The target was a MarR-family DNA-binding transcriptional regulator from Actinomycetes: MDADLVTRLRRVVGQLTRELNVTSTGEGLTPTQASVLGQIVTQGPMKLAELIDRERLNPTMMSRVVGKLVDQGLIVRTADPSDLRSVSVSGTERGRDIHDRIRSRRAALVADCVRQLPQAESDAISAAVPALEMLVAALAADARPD

The starting design was a 71-residue minibinder: SSRWSEADKAEFIADMKKESAEALRRYRRSKSPKEREEITLFIEDYDAIARYAFGMTDEELAAIMREVASQ

A model of the two together, with the target as the first chain:
């Protein structure tokens, strides 16, 4: 892949991410808050250590985001009975409902926009998804040394 | 792990001190065991992150909490 296409791919991925982040704003959440909520709802119950590893957020930001999500009633804290200094978080019914709405709206937005493209471009995007998934896996592996 | 800079650590400690001091004042005023438990878990978020992200020791964290308690 030539350097121009690499540059354009990086830019397009960033632009797509920003466009999709609008769905969380509609629910009163920042993109970061929505991302952390989604991790907790889908992967929880989980310890804060696990969450830091998955989200790669600055620890101060993580503390603030977790506090905000608890204050909004979207997640709850629980003490770990096996380690009283270990705190776990899990989603509430309200938190799951908001996550599901954001997820559904993102899926609908992408599907509607792709359907409106000319057929060749729509087909090209569909065919590219498995390759992009392989690229994501490769980038994740490079960022985590053995 | 050394994934986080010294600036990140300093920022976290400053936030921890501020938020723990405020939390401790609420704890001292509270008559609700449920509210006290929630405040304890809130403070323990900071403890857990400090240990995991920055490798902070019992001694370092105790020193921070002594400073916080004196405010």
């Amino acid at each position: 892949m030539d350097a121009d296409l690499v540059t354009r791919l990086r830019r397009v991925v960033g632009q797509l991410t920003r466009e999709l982040n609008v769905t969380s704003t509609g629910e009163g959440l920042t993109p970061t808050q929505a991302s952390v909520l989604g991790q907790i709802v889908t992967q929880g119950p989980m310890k804060l250590a696990e969450l830091i590893d998955r989200e790669r957020l600055n620890p101060t930001m993580m503390s603030r985001v977790v506090g905000k999500l608890v204050d909004q009633g979207l997640i709850v804290r629980t003490a770990d009975p096996s380690d009283l200094r270990s705190v776990s978080v899990s989603g509430t019914e309200r938190g799951r409902d908001i996550h599901d709405r954001i997820r559904s709206r993102r899926a609908a937005l992408v599907a509607d926009c792709v359907r409106q493209l000319p057929q060749a471009e729509s087909d090209a995007i569909s065919a590219a998804v498995p390759a992009l998934e392989m690229l994501v896996a490769a980038l994740a592996a490079d960022a985590r040394p053995d | 792990s050394s994934r986080w800079s010294e600036a990140d650590k300093a920022e976290f400690i400053a936030d921890m001190k501020k938020e723990s001091a405020e939390a401790l004042r609420r704890y001292r005023r509270s008559k609700s065991p449920k509210e006290r438990e929630e405040i304890t878990l809130f403070i323990e978020d900071y403890d857990a992150i400090a240990r995991y992200a920055f490798g902070m020791t019992d001694e370092e964290l105790a020193a921070i909490m002594r400073e916080v308690a004196s405010q």

The site spanned a helical patch of the target, from Leu48 to Val66, and neighbouring strands carrying Arg77 and Val87. The binder's opening loop and first helix lay near target Asn58, Pro59, Thr60 and Arg64, while its second helix stretched from Pro59 to the strands. All structures and effects on binding here are a model's presumably reasonable guesses, and none was measured.

The first mutant, W4L/L41Y, replaced the binder's loop residue Trp4, which rested against target Leu57, Asn58 and Pro59, and its second-helix Leu41, which covered target Arg77, Thr78 and Ala79. According to the prediction, the pair made the binder far worse at holding the target. No reliable complex emerged, so the smaller loop residue, the bulkier helix residue or both could have been responsible.

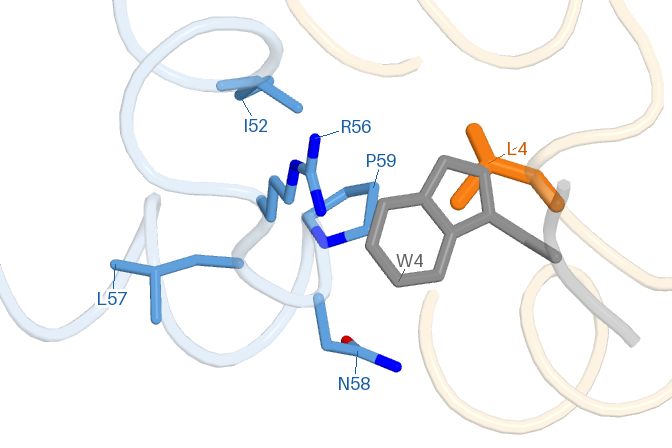
W4L beside target Ile52 and Arg56 to Pro59, with the old side chain in gray, the new one in orange and target residues in blue. These views use one predicted model apiece and draw its polar contacts as dashes; the description keeps to bonds found in a majority of the models.

W4V/E11H changed the same tryptophan along with Glu11, which touched target Thr60 from the first helix. In predicted binding, this mutant was severely impaired. Its position on the target was uncertain. Valine, like leucine, offers much less surface than tryptophan, a plausible cause, although neither was tested alone.

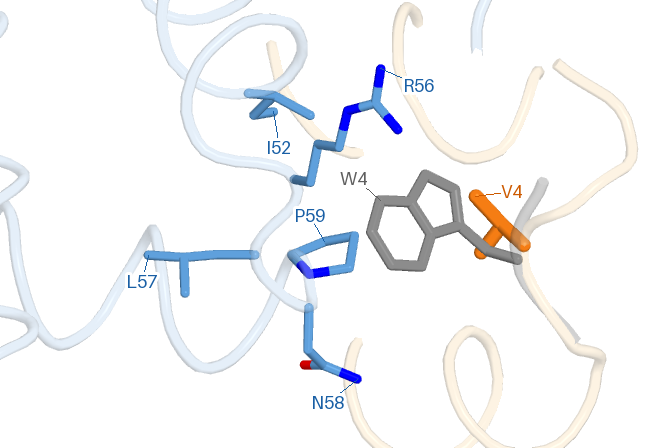
W4V, laid onto the earlier design's pose, near target Leu57, Asn58 and Pro59.

E11D/I49Y shortened binder Glu11 beside target Thr60 and enlarged second-helix Ile49, which nestled among target Leu48, Ile52, Pro59 and Ser63. Under these replacements, computed binding was far worse. The binder could not be placed with confidence; perhaps tyrosine was too large for that mostly hydrophobic hollow.

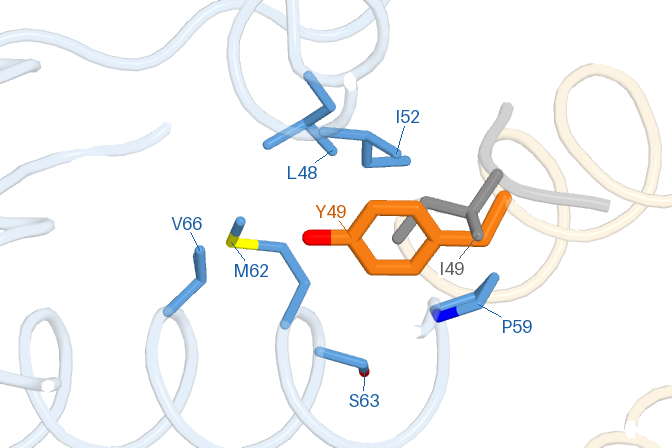
I49Y among target Leu48, Ile52, Pro59 and Ser63.

Next, F54Y was examined, adding a hydroxyl to a second-helix ring that leaned on target Pro59. Modelled binding was greatly diminished by it. There were no trustworthy new contacts to inspect, but a polar group may have been costly beside the nonpolar proline.

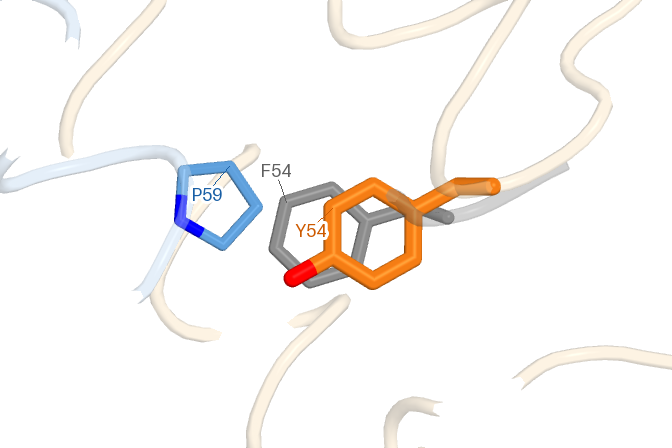
F54Y next to target Pro59.

D8N/F42Q altered first-helix Asp8, which hydrogen-bonded to target Asn58, and second-helix Phe42, which lay against target Arg77. In this mutant, the predicted bond with the target was weaker than in the running best, still the starting design. The binding arrangement was unresolved, leaving it open whether the lost charge or the lost ring mattered.

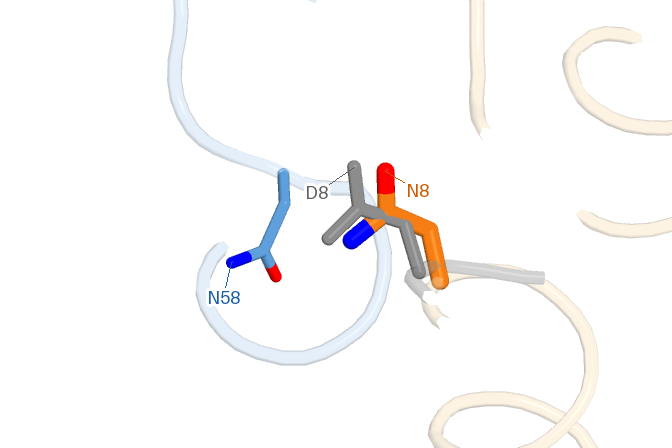
D8N next to target Asn58.

E44R reversed the charge of a second-helix glutamate that only grazed target Leu84 and Val87. Introduced into the running best, it produced a large gain in predicted binding. Arg44 settled against Leu84 and hydrogen-bonded to its backbone. Arginine's long reach and ability to donate hydrogen bonds probably secured this target loop, and the replacement was carried forward.

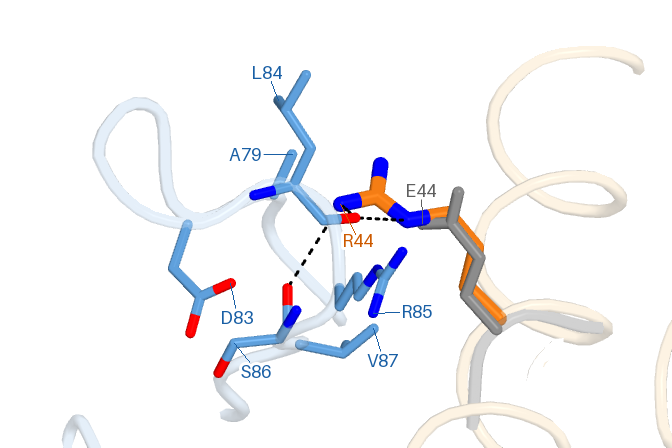
E44R beside target Ala79 and Asp83 to Val87.

R3K/E38Y followed. The binder's loop residue Arg3 now formed a salt bridge with target Asp53 and a hydrogen bond to the backbone of target Ile52, while second-helix Glu38 hardly reached target Arg77. The prediction had this mutant holding the target less well. Tyr38 met target Val70 and hydrogen-bonded to Asp71, but Lys3 kept only a faint contact with Asp53, a loss that may have outweighed those additions.

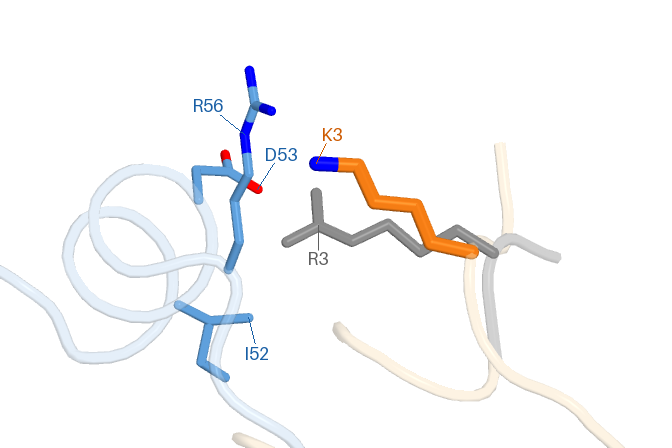
R3K near target Ile52, Asp53 and Arg56.

D8H/L41F put rings in place of binder Asp8, the partner of target Asn58, and binder Leu41, on the target strand from Arg77 to Ala79. Binding-wise, the mutant was predicted to be badly impaired. Phe41 covered the same strand, but His8 lost the hydrogen bond, and binder Arg3 and Arg44 lost theirs to the target backbone. The pair apparently disturbed the fit well beyond its own positions.

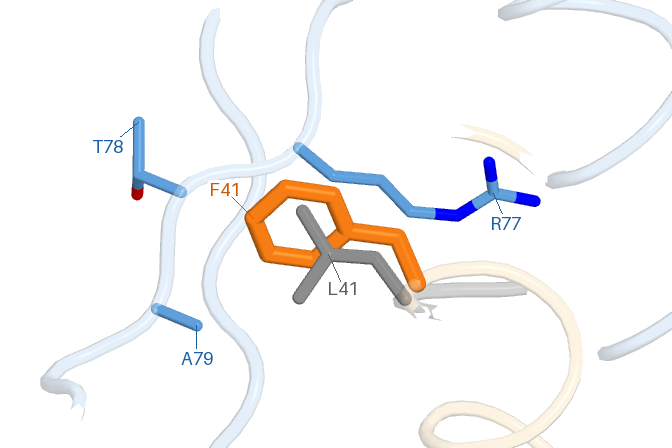
L41F against target Arg77, Thr78 and Ala79.

F12Y/A53I enlarged two binder residues touching target Pro59: first-helix Phe12, which also shared a backbone hydrogen bond with target Thr60, and second-helix Ala53. With these replacements, modelled binding was better, and both were kept. Tyr12 preserved the old contacts, while Ile53 reached target Ala49 and Ile52. Elsewhere, binder Arg3 and Glu11 gained hydrogen bonds, though binder Tyr52 let go of target Asp53. Fuller hydrophobic packing may have helped, but neither replacement could be credited separately.

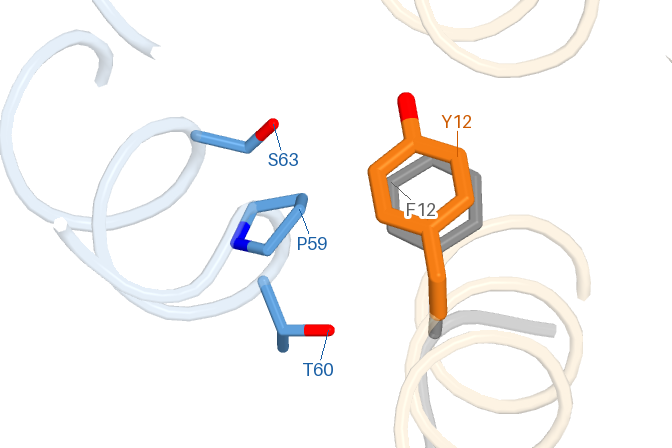
F12Y beside target Pro59, Thr60 and Ser63.

F42N exchanged the binder ring lying against target Arg77 for a small amide. Computed binding was diminished by it. Asn42 stayed in contact with Arg77 and added a hydrogen bond, and further hydrogen bonds appeared to the target's Asp83 and Ser86, while binder Arg44 left target Arg85. These contacts did not readily explain the decline.

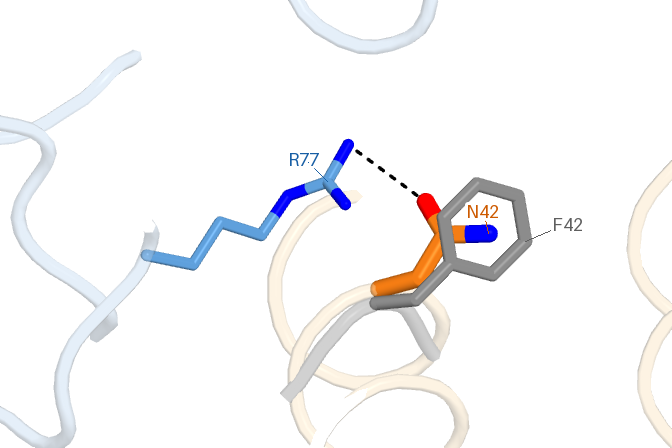
F42N next to target Arg77.

F42N/D45E repeated that replacement and lengthened second-helix Asp45, which formed a salt bridge with target Arg77 and also touched Leu48 and Val87. Here the predicted bond with the target was stronger than in the running best, and both replacements were carried forward. Asn42 again hydrogen-bonded to Arg77, and Glu45 kept the aspartate's partners. Since F42N alone had lost ground, D45E made the difference in this setting, possibly by letting positions 42 and 45 share Arg77 more comfortably.

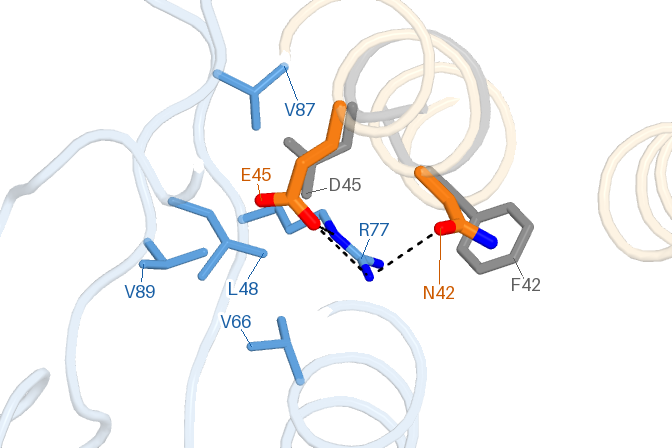
D45E and F42N around target Arg77, with Leu48, Val66, Val87 and Val89.

Y12E/I53V put an acid in place of the binder ring over target Pro59 and trimmed binder Ile53, now against target Ile52 and Asp53. Introduced into the running best, the pair produced a large loss in expected binding. No dependable pose was found. Trading an aromatic surface for a charge beside proline seemed the likelier cause, though it was not isolated.

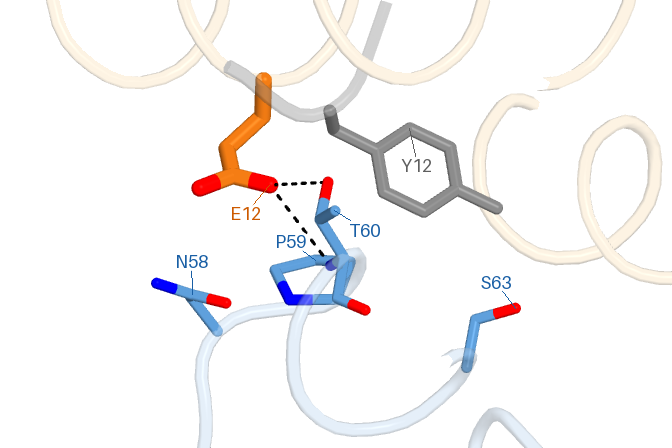
Y12E near target Asn58, Pro59, Thr60 and Ser63.

D8N/F54Y revisited binder Asp8, by now only skimming target Asn58 and Thr60, and binder Phe54, still on target Pro59. According to the prediction, it left the binder worse at holding the target. Asn8 remained peripheral and Tyr54 stayed on the proline, but binder Trp4 lost target Ile52, and binder Tyr52 lost target Glu50 and Asp53. Together with F54Y alone, this suggested that the hydroxyl was unwelcome.

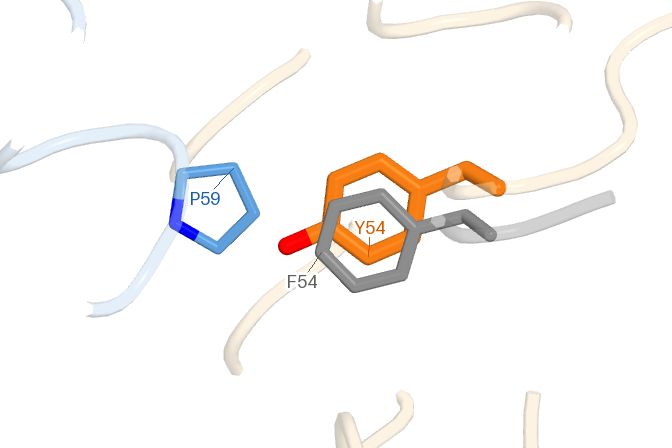
F54Y beside target Pro59.

E45S/I53A shrank binder Glu45, the salt-bridge partner of target Arg77, and binder Ile53, which touched target Ile52 and Asp53. In predicted binding, the mutant was essentially unchanged, so the running best stayed. Ser45 hydrogen-bonded to Arg77 and touched target Val87, Ala53 returned to target Pro59, and binder Tyr52 regained its hydrogen bond to Asp53. These contacts may have compensated, making the salt bridge and the larger side chain dispensable together.

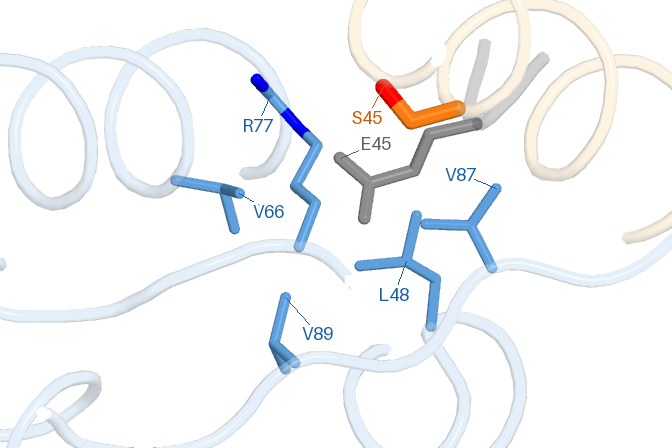
E45S among target Leu48, Val66, Arg77, Val87 and Val89.

D15E/N42M changed first-helix Asp15, which touched target Thr60 and formed a salt bridge with Arg64, and binder Asn42, hydrogen-bonded to target Arg77. Under this pair, computed binding was about the same, and neither replacement was kept. Glu15 retained the salt bridge, while Met42 lay along Arg77 without a hydrogen bond. Preserving the charge pair and the cover over Arg77 was apparently enough.

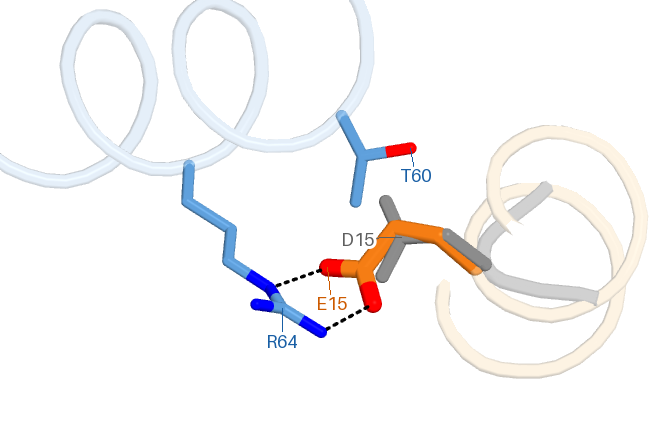
D15E beside target Thr60 and Arg64.

R3K/A48S was examined next. Binder Arg3 held target Asp53 through a salt bridge and a backbone hydrogen bond while lying against the similarly charged target Arg56; second-helix Ala48 just brushed target Ala49 and Arg85. Modelled binding was largely unaffected, and the running best stood. Ser48 remained marginal, and Lys3 reproduced the arginine's contacts, which may explain why this pairing was tolerated when R3K/E38Y was not.

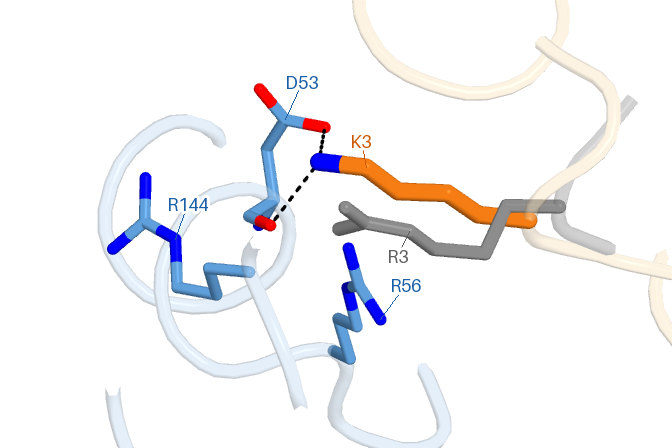
R3K near target Asp53, Arg56 and Arg144.

The best design overall carried F12Y/F42N/E44R/D45E/A53I, had a confidently modelled interface and was predicted to bind far better than the start: SSRWSEADKAEYIADMKKESAEALRRYRRSKSPKEREEITLNIREYDAIARYIFGMTDEELAAIMREVASQ

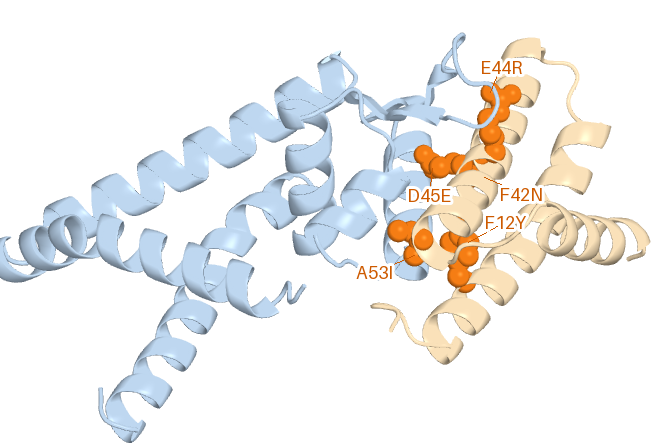
The final complex, with the target in pale blue, the binder in pale orange and side chains that differ from the start as orange spheres.

For this target, the predictions favor a binder that grips both the helical patch and the strands. The clearest preference is arginine at binder position 44, reaching the backbone of target Leu84. Nearby, binder Leu41 covers the strand, and positions 42 and 45 are best chosen together around target Arg77: Asn42 fared better with glutamate than aspartate at 45, while Met42 and Ser45 were each tolerated in a double mutant.

Around target Ile52 and Pro59, the favored binder surface is hydrophobic, with Trp4, an aromatic ring at 12, Ile49 and Phe54. At the edges, an acid at binder position 15 pairs with target Arg64, and a base at position 3 with target Asp53. The predictions argue most directly against tyrosine at binder position 54. On evidence from paired replacements only, they also discourage shrinking Trp4, replacing Asp8, placing an acid at 12, and putting aromatic rings at 41 or 49.